# Side-chain requirements for a nanobody against Hsp15

An arginine set in a β-strand, surrounded by threonines, small loops and patches of nonpolar surface, marks the site examined here on the heat shock protein Hsp15 from Rhodobacterales. The binder is a nanobody (VHH) of 116 residues. Every structure and binding outcome described below is a computational prediction rather than a measurement.

Target sequence: MARRAKKGGGTAAPNQNGSPDEDTDSPDSCRIDKWLFYTRFFKTRSLATEMITKGRLRINGQRQPKPGHAVRPGDTLTFPMAKETRVIRVGSIATRRGPAAEAQSHYTDLAPPPDATLSPLE

Starting nanobody: QVQLQESGGGLVQPGGSLRLSCAASGDISRFFLDGWYRQSPGKQRELVATIFSSGRTAHVYSVKGRFTISRENAKNAWYLQMNSLKPEDTGVYYCHAMDRDLDGSWGQGTQVTVSS

Predicted complex (target, then binder):
């Protein structure tokens, strides 16, 4: 068994860096800022992070300012975009930023834009 | 400040019906959306149905066709008609309202129990 030399140096300076929340992705969760980027709601992860830290995101009706918060299938997201508020139900966890059709397969838009996805019943 | 109060919960057999009501203490025309959430034991609170200020509605798939959300602006209230209830519908149901600034108000919750 290889032993680490950690026991020999009780004088190591503590490192209090504000490390980013690096969650390990799994089939049933990932960081909400990654998910919003992967599903093409935001052009960059940093734009998603900024919206979240400004307190504009609701998950299941509750404000969530932590961009590293885990999102799961079944969560409902409410957040502003340029001209409209989006209401999105998470269907699955995206593992990459793929093409638009792949991105859309990961969610249901509960409040679609009026002109892009009009139902005959509207 | 607008207060929300739920009523209409209770114990019902599978296949039964309940009608939940949410009464607001003030004018609901300021809300961008009104809705119902539920929380089952050991799970997170989840959306069940929402009605937008336009009158448009949305329901999650598991309740579509069984539950109907509606609103009466003159009574400052909205409702959830729940038909064909299943044991998996058991939980605490919360009414929720959100204004255009995404500031939300919650009711206290009403228990719905569907037991065979």
């Amino acid at each position: 068994m290889a032993r680490r030399a950690k026991k020999g140096g009780g004088t190591a300076a503590p490192n209090q860096n504000g490390s980013p929340d690096e969650d390990t992705d799994s089939p049933d969760s990932c960081r909400i800022d990654k998910w919003l980027f992967y599903t093409r709601f935001f052009k960059t992860r940093s734009l998603a992070t900024e919206m979240i830290t400004k307190g504009r995101l609701r998950i299941n009706g509750q404000r969530q300012p932590k961009p590293g918060h885990a999102v799961r299938p079944g969560d409902t997201l409410t957040f502003p975009m340029a001209k409209e508020t989006r209401v999105i139900r998470v269907g699955s966890i995206a593992t990459r930023r793929g093409p638009a059709a792949e991105a859309q397969s990961h969610y249901t838009d509960l409040a679609p834009p009026p002109d892009a996805t009009l139902s005959p019943l509207e | 400040q607008v207060q929300l109060q739920e009523s209409g919960g209770g114990l019902v057999q599978p296949g039964g019906s309940l009608r939940l009501s949410c009464a607001a203490s003030g004018d609901i025309s300021r809300f961008f959306l009104d809705g119902w959430y539920r929380q089952s034991p050991g799970k997170q609170r989840e959306l069940v149905a929402t009605i937008f200020s336009s009158g448009r509605t949305a329901h999650v798939y598991s309740v579509k066709g069984r539950f109907t959300i509606s609103r009466e602006n003159a009574k400052n209230a909205w409702y959830l008609q729940m038909n064909s209830l299943k044991p998996e519908d058991t939980g605490v149901y919360y009414c929720h309202a959100m204004d255009r600034d995404l500031d939300g108000s919650w009711g206290q919750g009403t228990q719905v129990t569907v037991s065979s």

Numbering is sequential along each chain, with no antibody scheme applied. In the starting model, the binder's CDR3 lies against that arginine, Arg58, and target Thr78 and Pro80. CDR1 meets target Thr85, CDR2 covers Val87 and the loop from Leu110 to Pro112, and the framework rests on Asn60, Gly61, Thr76 and Arg89. Each variant is made from, and compared with, the incumbent, the best design up to that point.

## 1. Position 56 in CDR2

With R56M, binding to the target drops sharply, according to the model. The binder's Arg56 packs against target Pro112, whereas the methionine variant cannot be placed with confidence. Methionine is long and flexible like arginine but lacks its charge and hydrogen-bond donors, so this position may need some polarity.

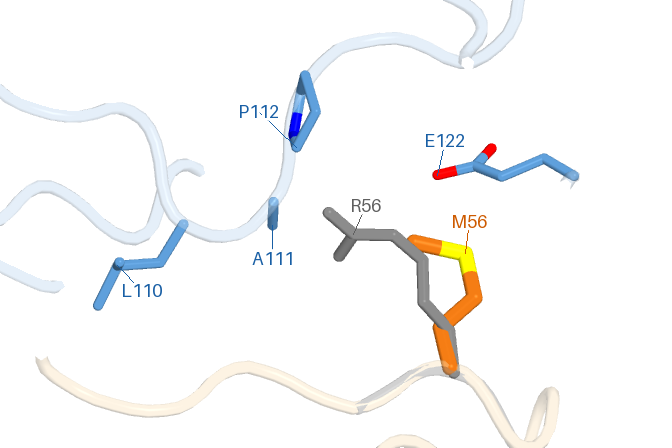
R56M, laid onto the incumbent's pose near target Leu110, Ala111 and Pro112, with the old side chain gray, the new one orange and target residues blue. Dashes in these pictures mark polar contacts in a single prediction; the discussion ignores those that don't recur across predictions.

## 2. Position 103 in CDR3

The predicted outcome of D103R is a loss of binding. The binder's Asp103 only grazes target Arg58, and reversing its charge leaves no reliable model of the complex. Repulsion between the two arginines is a plausible cause.

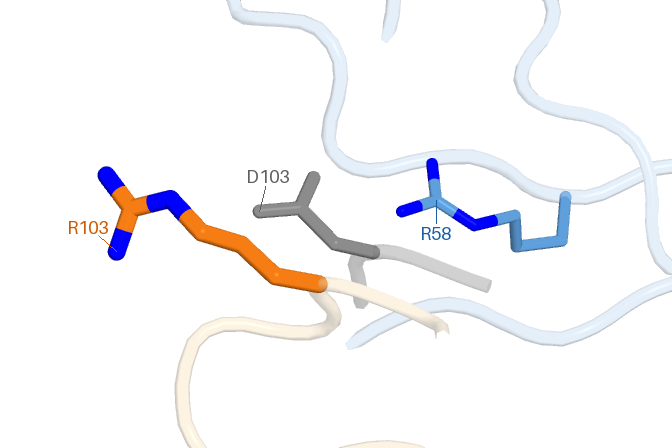
D103R beside target Arg58.

## 3. Positions 102 and 103 in CDR3

Owing to L102S + D103E, the modelled complex weakens. The binder's Leu102 makes a backbone hydrogen bond to target Arg58 and packs against Pro80, but the variant's placement is uncertain. Serine gives up nonpolar surface and glutamate moves the negative charge outward; either could be responsible.

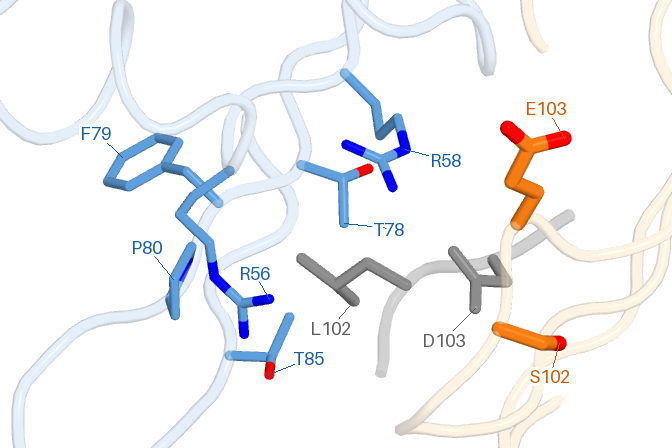
L102S + D103E, laid onto the incumbent's pose near target Arg58, Thr78, Phe79 and Pro80.

## 4. Positions 54 and 56 in CDR2

When S54N + R56F is tried, predicted binding falls steeply. The binder's Ser54 has no consistent contact to lose, while Arg56 rests on target Pro112. Aromatic rings often stack well on proline, yet no dependable binding geometry emerges. Lost polarity at position 56 may again matter, although the asparagine cannot be excluded.

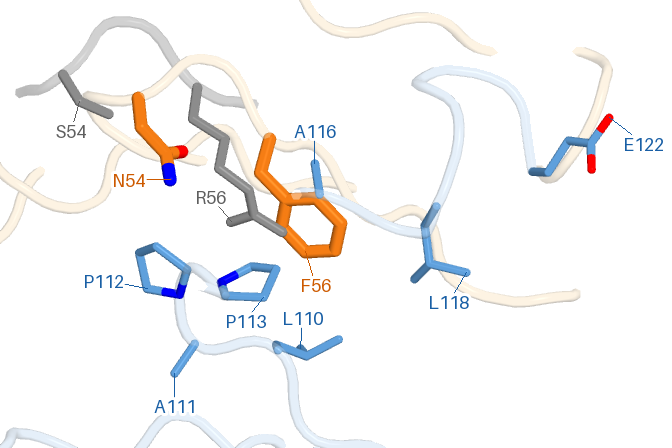
S54N + R56F near target Leu110, Ala111, Pro112 and Pro113.

## 5. Position 52 in CDR2

The result of F52L is a loss of computed binding. The binder's Phe52 bridges target Val87, in a strand, and Ala111, in a loop. With leucine the complex is no longer well defined, which suggests that a smaller, branched side chain cannot replace the flat ring.

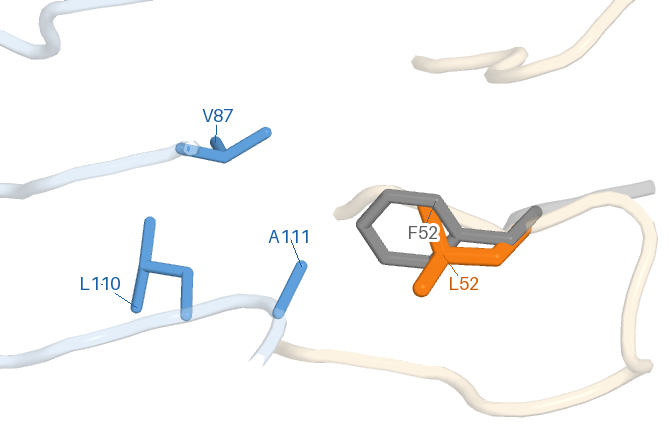
F52L near target Val87, Leu110 and Ala111.

## 6. Positions 52 and 96 in CDR2 and CDR3

With F52W + H96Y, the complex is expected to weaken greatly. Both changes enlarge a binder ring: Phe52 lies on target Val87 and Ala111, and His96 skims target Gly61. The model finds no convincing arrangement for the variant. Crowding is possible at either place, and the two effects cannot be separated.

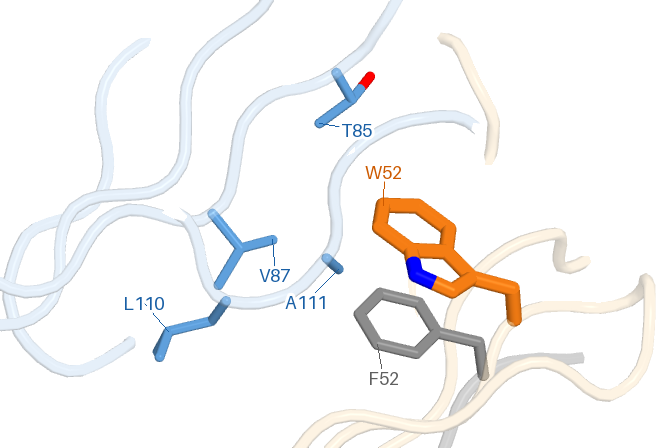
F52W near target Thr85, Val87, Leu110 and Ala111.

## 7. Position 56 in CDR2

With R56H, binding to the target rises in the model. The binder's His56 keeps the packing against target Pro112 and adds a hydrogen bond to the backbone of Leu110. Its compact ring appears to combine a flat face for the proline with a well-placed polar nitrogen. The change is carried forward, and this variant becomes the incumbent.

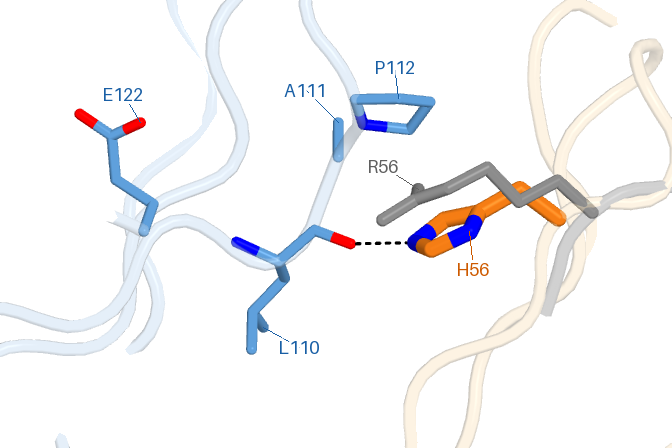
R56H near target Leu110, Ala111 and Pro112.

## 8. Positions 52 and 56 in CDR2

The computed outcome of F52Q + H56M is a large loss of binding. In the incumbent, Phe52 covers target Val87, Leu110 and Ala111, while His56 hydrogen-bonds to the Leu110 backbone. The variant, which has no trustworthy placement, brings an amide to a nonpolar patch and removes the polar ring. Methionine at 56 is already unfavorable alone, so the glutamine's share is unknown.

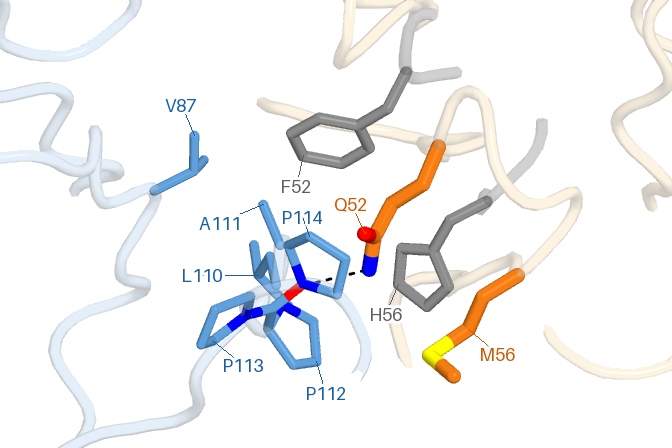
F52Q + H56M near target Val87, Leu110, Ala111 and Pro112.

## 9. Position 102 in CDR3

Owing to L102F, the predicted complex weakens markedly. The binder's Leu102 packs against target Phe79 and Pro80. Phenylalanine keeps these contacts and the backbone hydrogen bond to Arg58, and also reaches Thr78 and Thr85. The contacts do not explain the loss, but they show that touching more of the target need not improve a design.

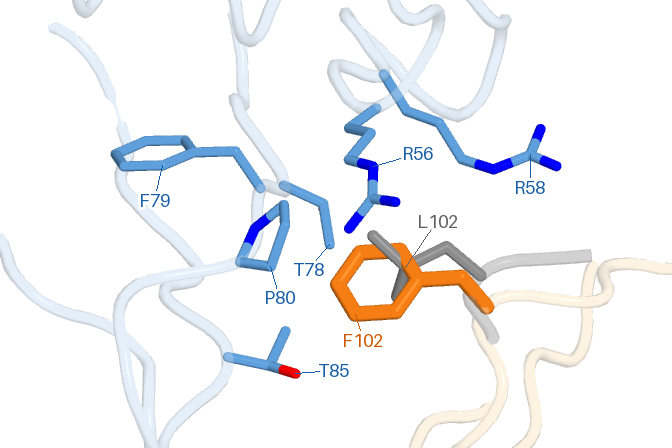
L102F near target Arg58, Thr78, Phe79, Pro80 and Thr85.

## 10. Position 102 in CDR3

When L102I is tried, modelled binding again drops sharply. The binder's Ile102 retains the backbone bond to target Arg58 and the contact with Pro80, but leaves Phe79 and packs against Arg58 and Thr85. Because the two isomers differ only in where they branch, shape probably matters here more than hydrophobicity alone.

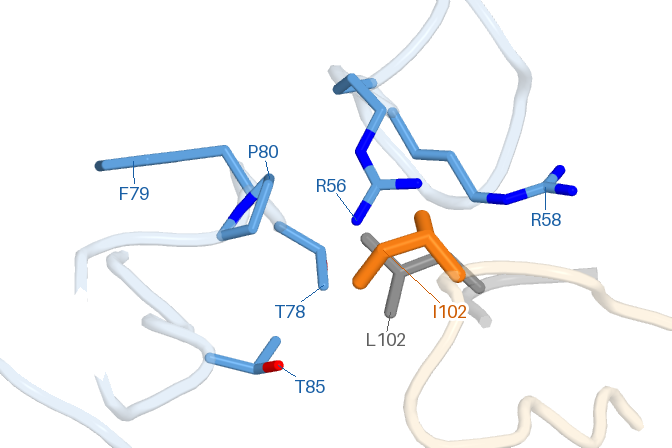
L102I near target Arg58, Phe79, Pro80 and Thr85.

## 11. Position 56 in CDR2

The outcome of H56F is a large predicted loss of binding. Phenylalanine preserves a ring at this binder position but cannot reproduce histidine's hydrogen bond to the backbone of target Leu110, and the model no longer settles on a complex. Together with the methionine result, this suggests that nonpolar packing on Pro112 is insufficient.

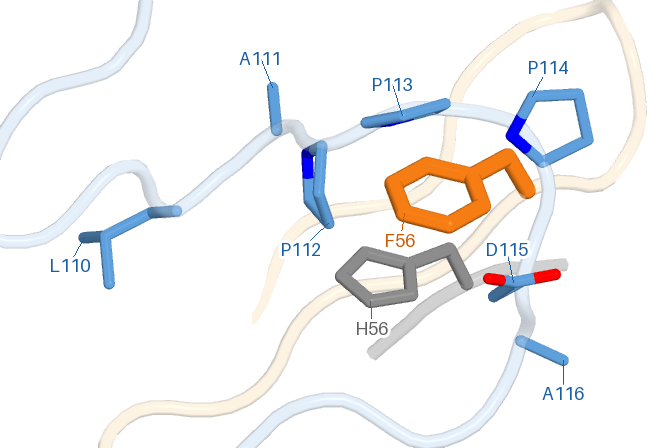
H56F near target Leu110, Ala111, Pro112 and Pro113.

## 12. Positions 52 and 102 in CDR2 and CDR3

With F52T + L102I, the computed complex weakens substantially. The variant replaces the binder's ring over target Val87, Leu110 and Ala111, as well as its leucine against Phe79 and Pro80, and cannot be positioned reliably. Threonine probably covers too little of the first patch, but L102I is costly enough alone to obscure its effect.

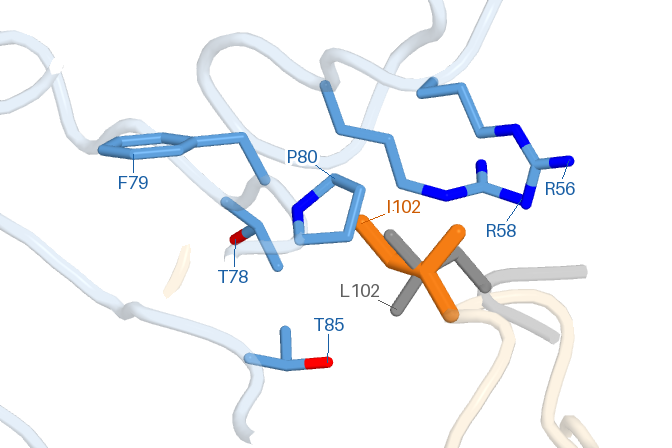
L102I near target Arg58, Thr78, Phe79 and Pro80.

## 13. Position 96 in CDR3

With H96K, binding falls steeply, according to the model. The binder's His96 makes only marginal contact with target Gly61, yet lysine leaves the complex unresolved. Glycine offers no side chain to pair with the new charge, and the arginines in this part of the target may repel it.

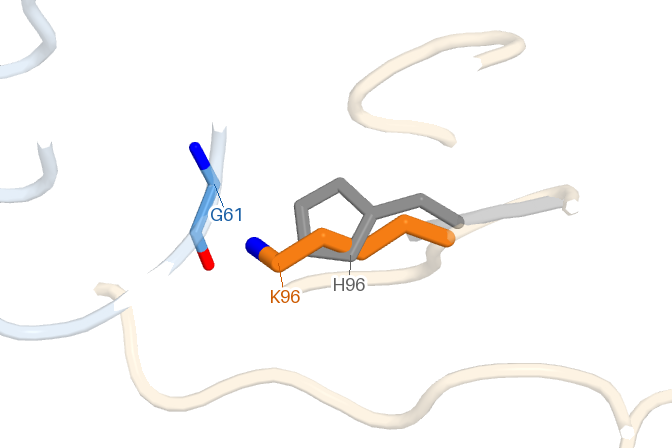
H96K, laid onto the incumbent's pose beside target Gly61.

## 14. Position 33 in CDR1

The result of L33P is a large loss of predicted binding. The binder's Leu33 just brushes target Val87, and the proline variant has no well-supported orientation. So light a contact hardly accounts for the loss. Proline restricts the backbone and removes its amide hydrogen, so distortion of CDR1 is a likelier explanation.

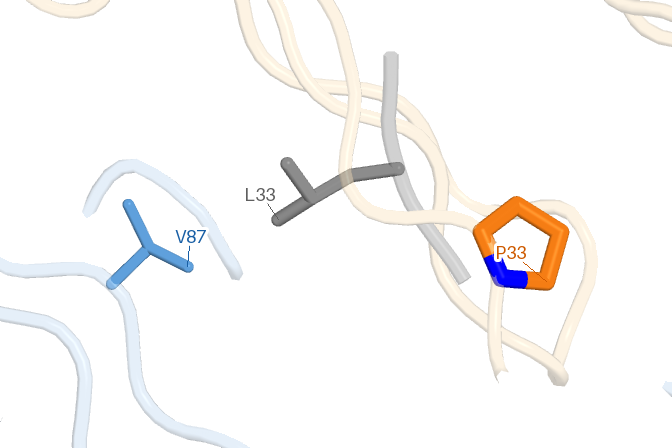
L33P beside target Val87.

## 15. Position 33 in CDR1

Owing to L33M, the modelled complex strengthens. The binder's Met33 packs against target Val87, which leucine scarcely reaches, presumably because its unbranched chain extends further. Elsewhere, binder Phe32 also meets Val87, Leu102 gains Thr78, and Asp103 forms a salt bridge with Arg58, so the benefit may be spread across the interface. Met33 joins His56 in the new incumbent.

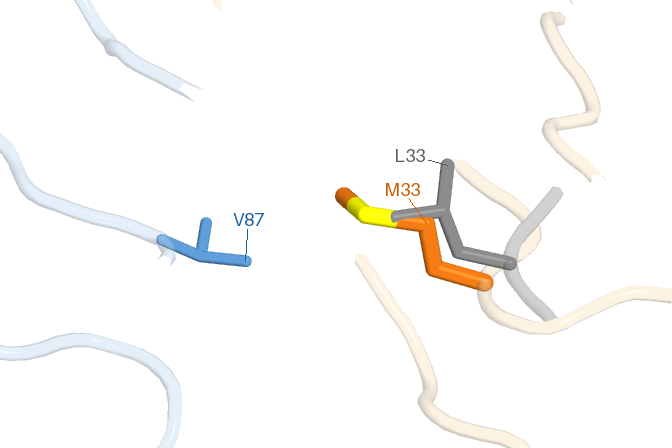
L33M beside target Val87.

## 16. Positions 58 and 96 in CDR2 and CDR3

When A58W + H96L is tried, predicted binding rises. The binder's Ala58 touches target Leu110, whereas Trp58 spans both Leu110 and Arg89, as suits a broad ring that can lie against aliphatic and arginine side chains. Binder Leu96 packs on target Gly61, which histidine only skims.

The rest of CDR3 also adjusts. Binder Arg100 gains a backbone hydrogen bond to target Thr85, and Leu102 gains one to Arg63 along with packing on Thr85, while Asp103 loses its salt bridge with Arg58. Neither change can be credited separately, and both pass into the new incumbent.

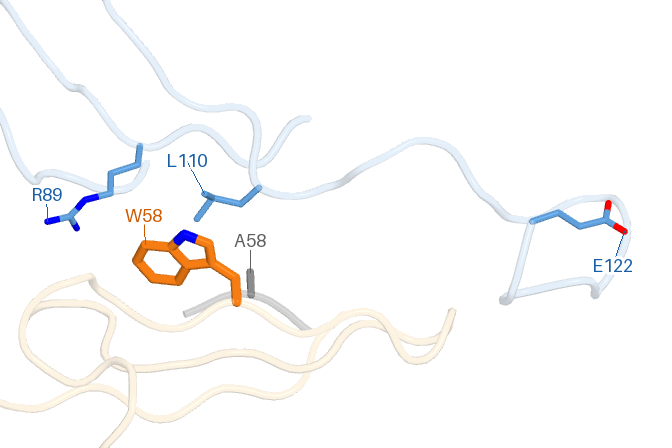
A58W near target Arg89 and Leu110.

## 17. Positions 100 and 103 in CDR3

The expected outcome of R100M + D103N is a large loss of binding. Binder position 100 keeps its backbone hydrogen bond to target Thr85. Asp103, which in the incumbent now forms a salt bridge with target Arg63, becomes an asparagine that makes only a hydrogen bond there. The lost charge pairing is a reasonable explanation, although removing Arg100 may contribute. The incumbent stands.

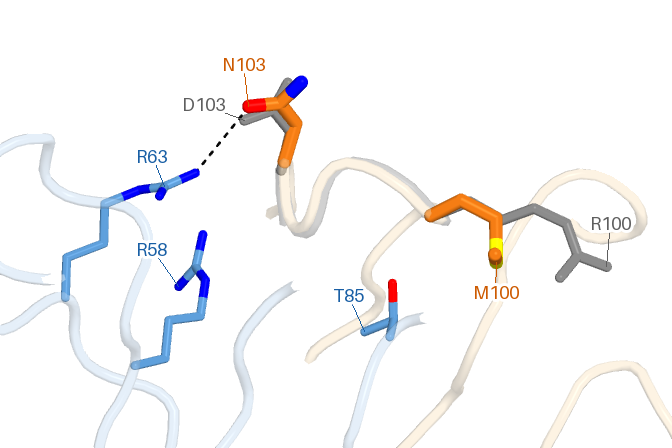
R100M + D103N near target Arg58, Arg63 and Thr85.

## The best design and the preferences of the site

The best design is variant 16, which carries L33M + R56H + A58W + H96L. It is predicted to bind far better than the starting nanobody, and its interface is modelled with confidence.

Final nanobody: QVQLQESGGGLVQPGGSLRLSCAASGDISRFFMDGWYRQSPGKQRELVATIFSSGHTWHVYSVKGRFTISRENAKNAWYLQMNSLKPEDTGVYYCLAMDRDLDGSWGQGTQVTVSS

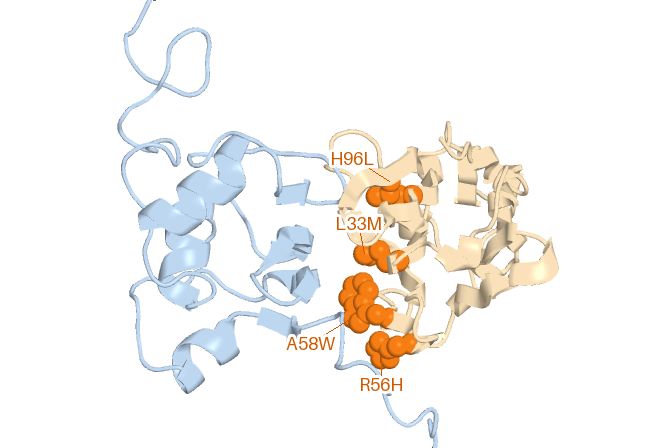
The final complex, with the target pale blue, the binder pale orange and the side chains that differ from the start as orange spheres.

The predictions favor close nonpolar coverage of the surface around target Val87 and Leu110. Binder Phe32 and Met33 meet Val87, Phe52 links it to Leu110 and Ala111, and Trp58 extends the coverage to Arg89. Histidine is the preferred residue among those tried at position 56, although its contacts with the target loop are not among the steady ones in the final model.

Around target Arg58 and Arg63, the predictions favor leucine at binder position 102, which makes backbone hydrogen bonds to both and packs on Thr78, Phe79 and Thr85, with a negatively charged aspartate at 103. Binder Met98 covers Arg58 and Thr78, and Arg100 bonds through the backbone to Thr85. Target Gly61 accepts packing from binder Leu96, Tyr37 and Trp106, although Leu96, like Trp58, is supported only as part of a pair. Binder Arg45 and Leu47, at target Asn60 and Thr76, complete the interface but remain untested.

The changes to avoid, on these predictions, are a positive charge at binder position 96 or 103, a purely nonpolar side chain at 56, proline at 33, leucine in place of the ring at 52, and phenylalanine or isoleucine at 102.